# Nanobody design review: sporulation protein Cse60

Target, Cse60 from Paenibacillus: MEVSRLKTKVRLLAHYQEGLLENEINEFLGGLELNGGEIIDIKYSSAVCLDKNSKSNDGTLELYSALVIYQIQKK

Starting nanobody: QVQLAESGGGLVQPGGSLRLSCSASGGTDSLLQMGWYRQAPGKQRELVASIFLVGDGFTNYADSVKGRFTISRDNVEKRVYLEMNNLKPEDTAVYYCNAADKNDQYWGQGTQVTVSS

This is the structural model for those sequences.
Amino acid sequence: MEVSRLKTKVRLLAHYQEGLLENEINEFLGGLELNGGEIIDIKYSSAVCLDKNSKSNDGTLELYSALVIYQIQKK
Amino acid sequence: QVQLAESGGGLVQPGGSLRLSCSASGGTDSLLQMGWYRQAPGKQRELVASIFLVGDGFTNYADSVKGRFTISRDNVEKRVYLEMNNLKPEDTAVYYCNAADKNDQYWGQGTQVTVSS
């Protein structure tokens, strides 16, 4: 009798636009569902930093990131 | 306004290779990242790979292309390249260059990649 094995994996995603990150998270979720995987958690973070070489309005950049934690069956 | 020009698409046999190129012009000093999306008939457009133009060049890859595709940048010329190796029929799609600054995204017109016997 075979023993089911679960493998916990992470996927790190990062973008400088919130919408780009949201789209990539949704794309990952859709692909995971099709492949029989399950989400454990999503850890969202954003950070503001100074951009010494930027000509942005206020000299700052905001980085949006997500760590997606999920399980798949090991094959 | 930022304008993107793609090149390098074409017809290739399974297992073959292609190299896509995209150059950005017009207002490129504020660009933060560039990358490639693709859209196959009947499917939604998906990210293939992206690379930051600031910092050490953080890259994102779709799981389906990891280990086969490599994105790289020329930050002086504001170009990005996608080396596509071991191509498969499921890689057939229109490939779009994408660039983003803080507030906006920009898109190329697309280049067809066809992987068929």

The target site spans a strand from Arg11 to His15, the loop at Tyr16 and Gln17, a helix bearing Leu20 and Glu24, and the stretch from Asp51 to Leu63. Numbering is sequential along each chain and follows no antibody scheme. Every structure and outcome here is a computed prediction, untested by experiment.

Each mutant edits the nanobody and is compared with the baseline, the best design up to that point.

## 1. Position 52

Changing phenylalanine 52 to tyrosine in CDR2 is predicted to reduce affinity. Phe52 lies against the target's Ala14, His15, Tyr16 and Leu63, while the mutant has no reliable pose. The added hydroxyl may suit this largely nonpolar patch poorly. The baseline stays.

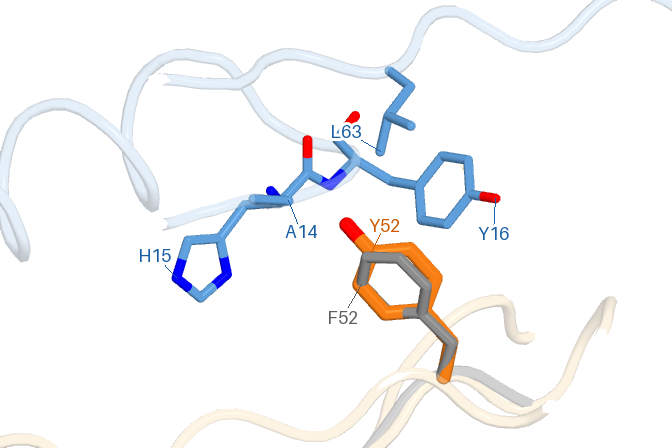
Phenylalanine 52 to tyrosine, overlaid on the earlier pose, with the old side chain gray, the new one orange and target Ala14, His15, Tyr16 and Leu63 blue. Dashes in these pictures mark polar contacts in a single prediction; a bond that most other predictions lack is treated as absent in the text.

## 2. Position 32

With leucine 32 to phenylalanine in CDR1, predicted binding drops. Leu32 rests on target Tyr16 and Leu61, and the mutant cannot be placed with confidence. A rigid ring may be too bulky here, so Leu32 is kept.

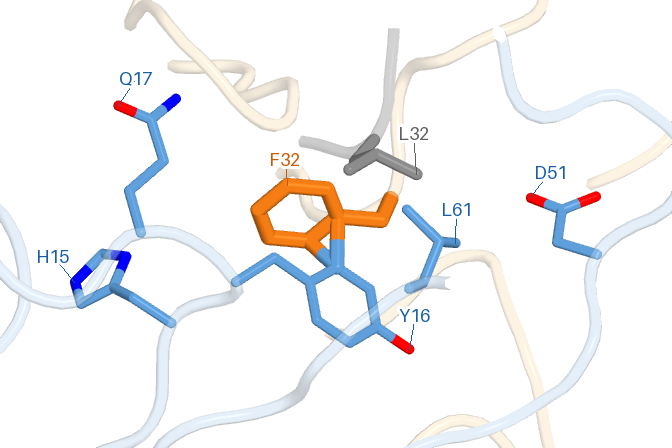
Leucine 32 to phenylalanine, near target Tyr16, Asp51 and Leu61.

## 3. Position 33

For glutamine 33 to glutamate in CDR1, predicted affinity is greatly improved. Glu33 keeps the hydrogen bonds to target His15 and the Tyr16 backbone, and now also packs against His15. That small change hardly explains so large a gain, though a carboxylate may be the stronger hydrogen-bond acceptor. Glu33 enters the baseline.

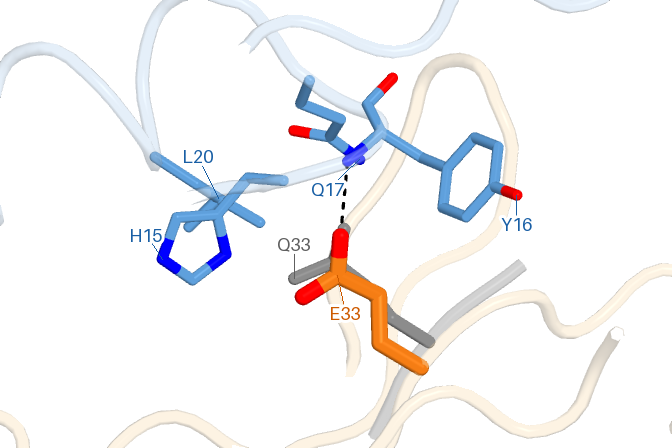
Glutamine 33 to glutamate, beside target His15, Tyr16, Gln17 and Leu20.

## 4. Position 50

The serine 50 to tyrosine mutant, in CDR2, is predicted to bind better. Ser50 only grazes target His15. Tyr50 packs against His15 and Glu24 and hydrogen-bonds to Glu24 and the Ala14 backbone, so it probably fills space between strand and helix that serine leaves empty. The nanobody's Asn60 moves its hydrogen bonding from target Ala14 to Arg11 and the Leu12 backbone. Tyr50 is carried forward.

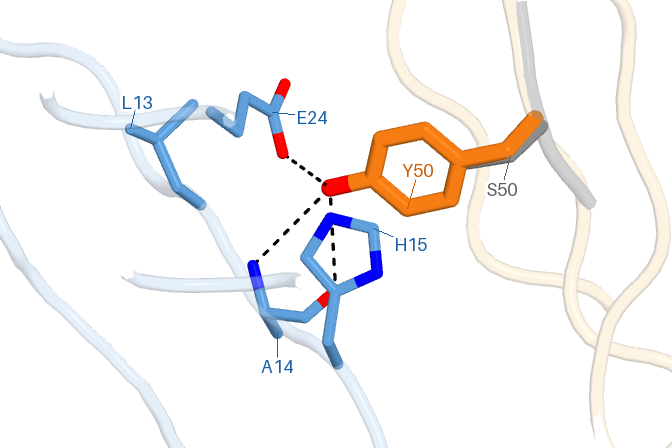
Serine 50 to tyrosine, among target Ala14, His15 and Glu24.

## 5. Positions 33, 50, 100 and 103

For glutamate 33 to glycine, tyrosine 50 to serine, alanine 100 to threonine and asparagine 103 to tyrosine, the predicted change in binding is a large decrease. Gly33 and Ser50 make no lasting contact, giving up the network around target His15. New packing in CDR3, Thr100 on target Leu20 and Tyr103 on target Asn57, apparently cannot compensate. No edit is isolated, and none is kept.

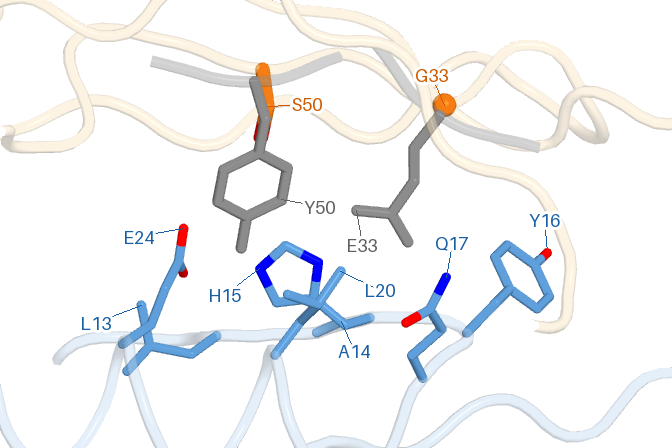
Tyrosine 50 to serine and glutamate 33 to glycine, around target Ala14, His15, Tyr16 and Glu24.

## 6. Positions 32, 52, 58 and 101

The mutant combining leucine 32 to isoleucine, phenylalanine 52 to leucine, phenylalanine 58 to threonine and aspartate 101 to asparagine is severely impaired in predicted binding. Ile32 and Leu52 retain only target Tyr16, and Thr58 loses the CDR2 contact with target Leu12 and Ala14. Asn101 preserves its backbone hydrogen bond to target Gln17. The pose shifts, and Tyr50 leaves target Glu24. The combined loss of nonpolar packing is a plausible cause. The baseline stands.

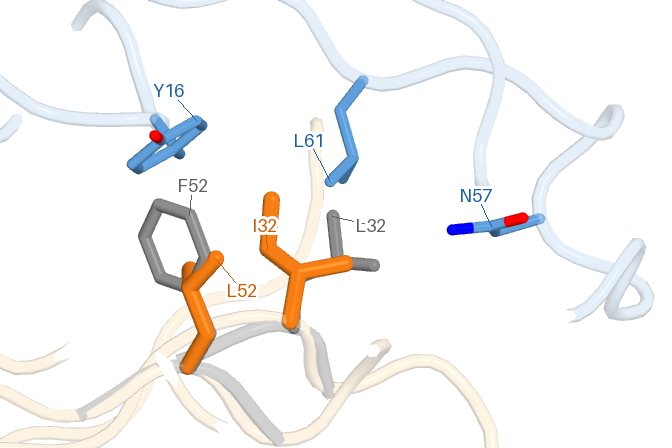
Phenylalanine 52 to leucine and leucine 32 to isoleucine, with the old binder overlaid on the new pose, near target Tyr16, Asn57 and Leu61.

## 7. Position 103

Incorporating asparagine 103 to tyrosine alone is predicted to lower affinity. Asn103 skims target Gln17, and the larger ring only brushes Gln17, Asn57 and Asp58. Some contacts form elsewhere, but Tyr50 loses packing on target Glu24 and Phe58 on target Ala14. The ring may disturb the fit without finding a seat of its own. Asn103 remains.

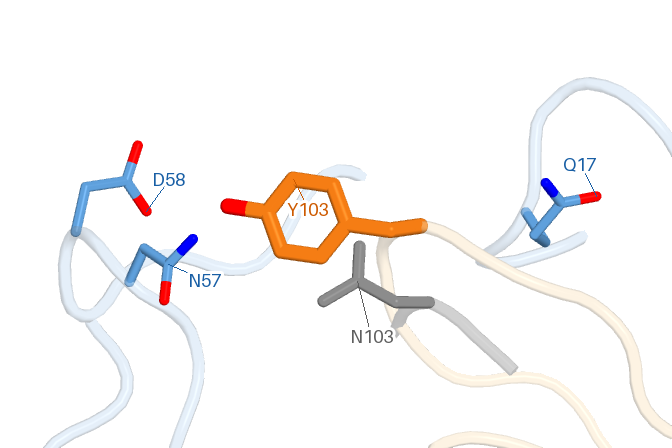
Asparagine 103 to tyrosine, near target Gln17, Asn57 and Asp58.

## 8. Positions 33, 50, 58 and 100

Given glutamate 33 to glutamine, tyrosine 50 to serine, phenylalanine 58 to leucine and alanine 100 to aspartate, predicted binding falls sharply. No dependable pose emerges. Undoing both earlier gains around target His15 probably contributes, and the effects of Leu58 and Asp100 cannot be separated from that. All are discarded.

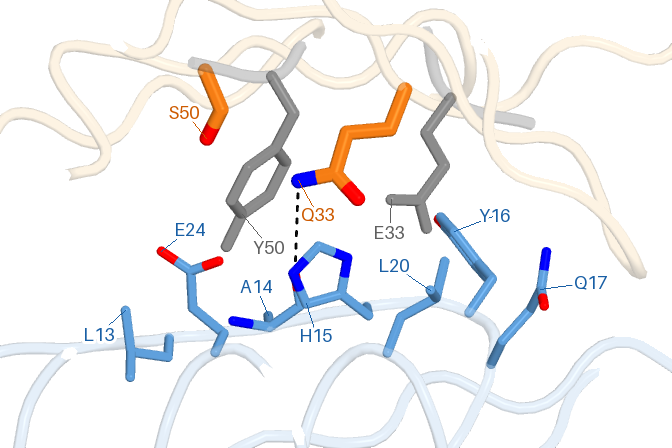
Glutamate 33 to glutamine and tyrosine 50 to serine, around target His15, Tyr16 and Glu24.

## 9. Position 52

For phenylalanine 52 to leucine alone, predicted affinity is essentially unaltered. Leu52 keeps target Tyr16 but releases Ala14, His15 and Leu63, while Asn60 gains a hydrogen bond to target Glu24 and Lys102 to target Thr60. The ring seems dispensable, so this edit alone is unlikely to explain mutant 6. The baseline keeps Phe52.

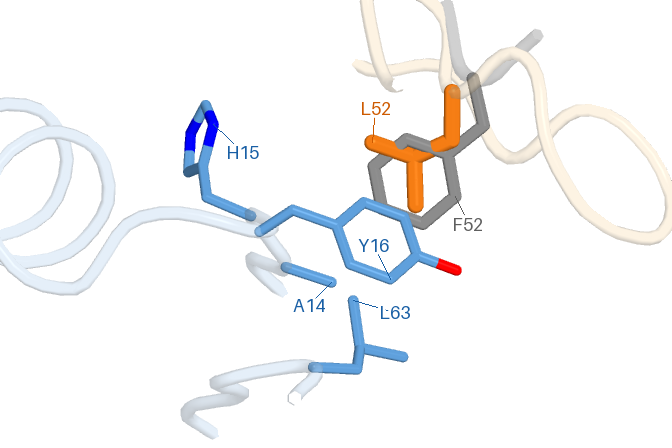
Phenylalanine 52 to leucine, beside target Ala14, His15, Tyr16 and Leu63.

## 10. Position 52

The phenylalanine 52 to tyrosine mutant, now with Glu33 and Tyr50 present, is predicted to bind worse. Tyr52 packs only on target Tyr16 and hydrogen-bonds to the Ala14 backbone, which is also a partner of Tyr50. Meanwhile Tyr50 loses target Glu24 and Phe58 loses target Ala14. Since leucine sheds the same packing at 52 without penalty, the hydroxyl disturbing its neighbours is the likelier cause. The edit is dropped.

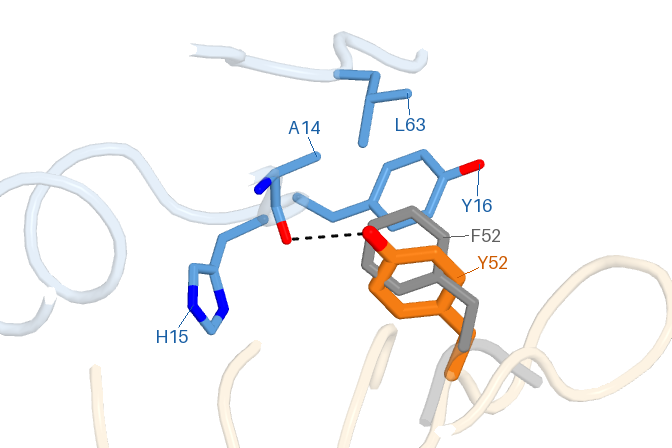
Phenylalanine 52 to tyrosine, beside target Ala14, His15, Tyr16 and Leu63.

## 11. Positions 32, 33, 52 and 58

With leucine 32 to valine, glutamate 33 to serine, phenylalanine 52 to histidine and phenylalanine 58 to leucine, the model gives a steep decrease in binding. It finds no convincing pose. Serine is probably too short to replace Glu33 at target His15, and the other edits shrink or polarize the packing surface, but their shares are unknown. The baseline holds.

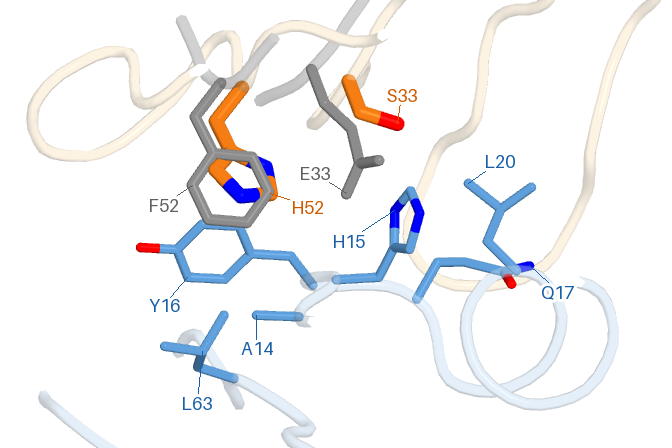
Phenylalanine 52 to histidine and glutamate 33 to serine, around target Ala14, His15, Tyr16 and Leu63.

## 12. Position 105

The glutamine 105 to isoleucine mutant, in CDR3, is about unchanged in predicted binding. Ile105 keeps the packing on target Leu20 and adds Gln17, while a backbone hydrogen bond to Gln17 passes from Asp104 to Lys102. Extra hydrophobicity seems to earn little here, and Gln105 stays.

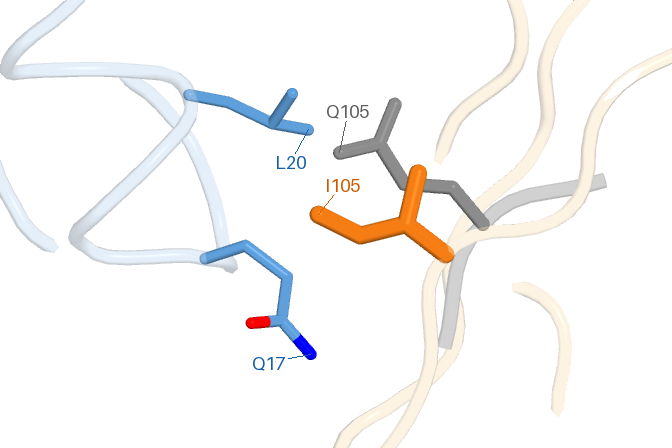
Glutamine 105 to isoleucine, against target Gln17 and Leu20.

## 13. Position 104

Incorporating aspartate 104 to glutamine is not expected to alter affinity appreciably. Both residues hydrogen-bond to target Gln17 through their own backbone, which probably explains why the side chain matters little. Asp104 is retained.

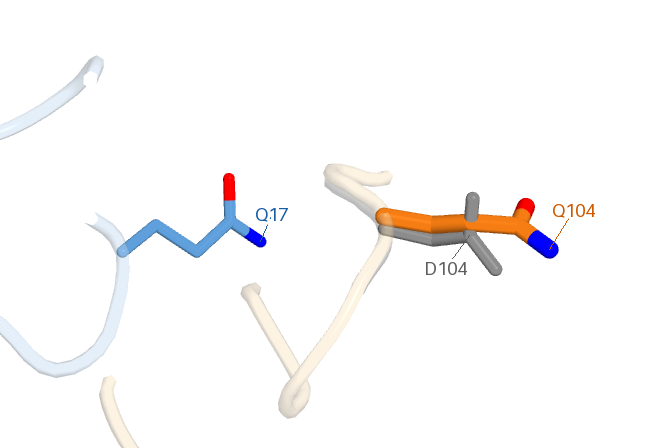
Aspartate 104 to glutamine, next to target Gln17.

## 14. Positions 32, 52, 54 and 101

Given leucine 32 to alanine, phenylalanine 52 to leucine, valine 54 to arginine and aspartate 101 to serine, predicted binding rises. Val54, in CDR2, touches only target Tyr16, whereas Arg54 also packs on target Leu61 and forms a salt bridge with target Asp51. Ala32 still reaches target Tyr16 and Leu61, Leu52 keeps only Tyr16, and Ser101 keeps the backbone bond to target Gln17. Ser30 gains a backbone hydrogen bond to target Asn57.

The salt bridge is an attractive explanation, but only Leu52 has been tried alone, with a neutral result, so the gain belongs to the group. All four edits enter the baseline.

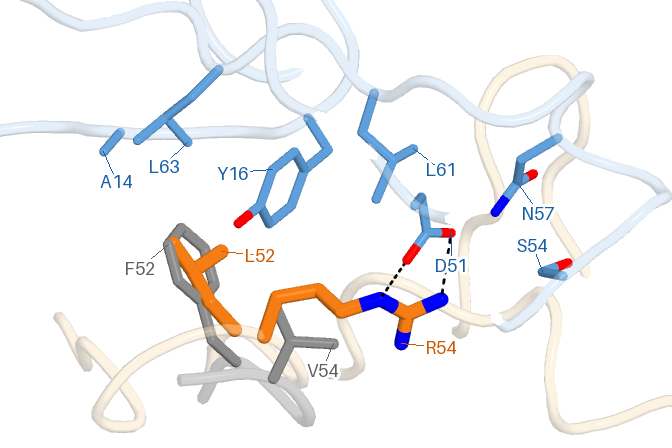
Phenylalanine 52 to leucine and valine 54 to arginine, near target Tyr16, Asp51, Leu61 and Leu63.

## 15. Position 29

For aspartate 29 to leucine in CDR1, predicted affinity is much the same. Asp29 lightly touches target Asn53 and Ser54, and Leu29 only Asn53. This position appears too peripheral for its chemistry to count. Asp29 stays.

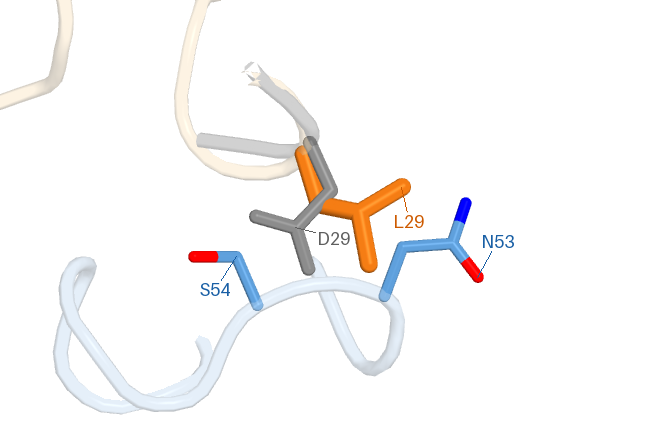
Aspartate 29 to leucine, near target Asn53 and Ser54.

## 16. Positions 30, 50, 54 and 102

The mutant with serine 30 to lysine, tyrosine 50 to alanine, arginine 54 to lysine and lysine 102 to proline is predicted to bind far worse. Lys54 preserves the salt bridge to target Asp51, but Ala50 gives up the hydrogen bonds to target Ala14, His15 and Glu24. Pro102, with neither a backbone NH nor an amine, loses those to target Asn57 and Thr60. Lys30 packs on target Ser56 in place of the bond to Asn57. These losses probably add up, and no edit is kept.

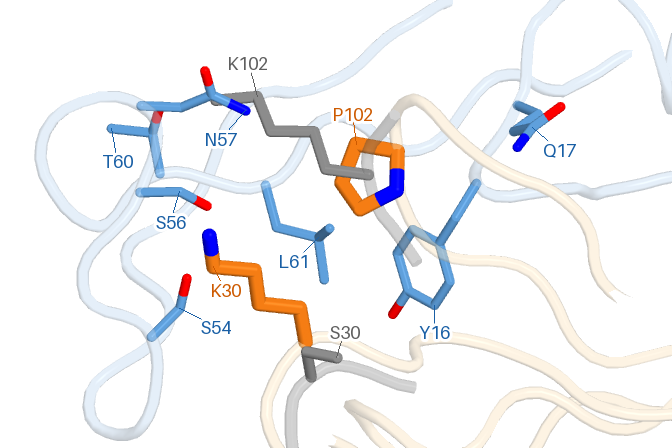
Lysine 102 to proline and serine 30 to lysine, near target Ser56, Asn57, Thr60 and Leu61.

## The best design

Mutant 14 is the best overall, predicted to bind far better than the start through a confidently modelled interface. It carries Ala32, Glu33, Tyr50, Leu52, Arg54 and Ser101.

Final nanobody: QVQLAESGGGLVQPGGSLRLSCSASGGTDSLAEMGWYRQAPGKQRELVAYILLRGDGFTNYADSVKGRFTISRDNVEKRVYLEMNNLKPEDTAVYYCNAASKNDQYWGQGTQVTVSS

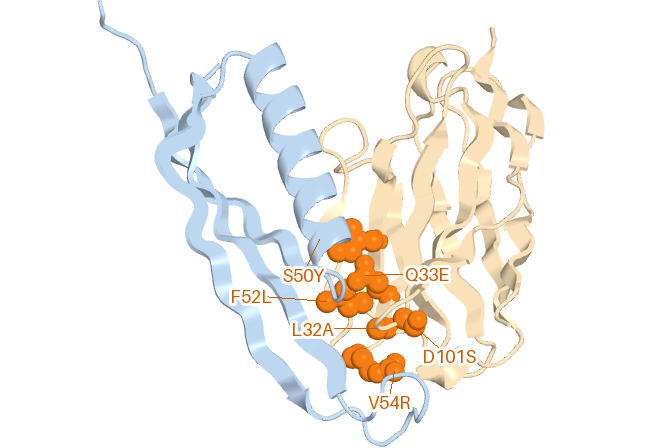
The final complex, with the target pale blue, the nanobody pale orange and side chains that differ from the start as orange spheres.

## What Cse60 wants from a binder

The predictions most clearly favor glutamate at 33, bonded to target His15 and the Tyr16 backbone, and tyrosine at 50, spanning target Ala14, His15 and Glu24. Each helps as a single edit, and every mutant that replaces either fares far worse, though always with other edits present.

Around target Tyr16 and Leu61, they favor a compact nonpolar residue at 32, leucine or phenylalanine at 52 and, on evidence from a combined mutant, arginine at 54 reaching target Asp51. Phe58 on the target strand and Lys102 at target Asn57 and Thr60 look worth keeping, although neither is tested alone. Framework Leu47, Asn60, Tyr61 and Asp63 complete the interface at target Arg11, Glu24 and Glu27.

Positions 29, 104 and 105 tolerate the edits tried without predicted benefit. The predictions disfavor phenylalanine at 32, tyrosine at 52 or 103, and combinations that strip away the contacts around target His15.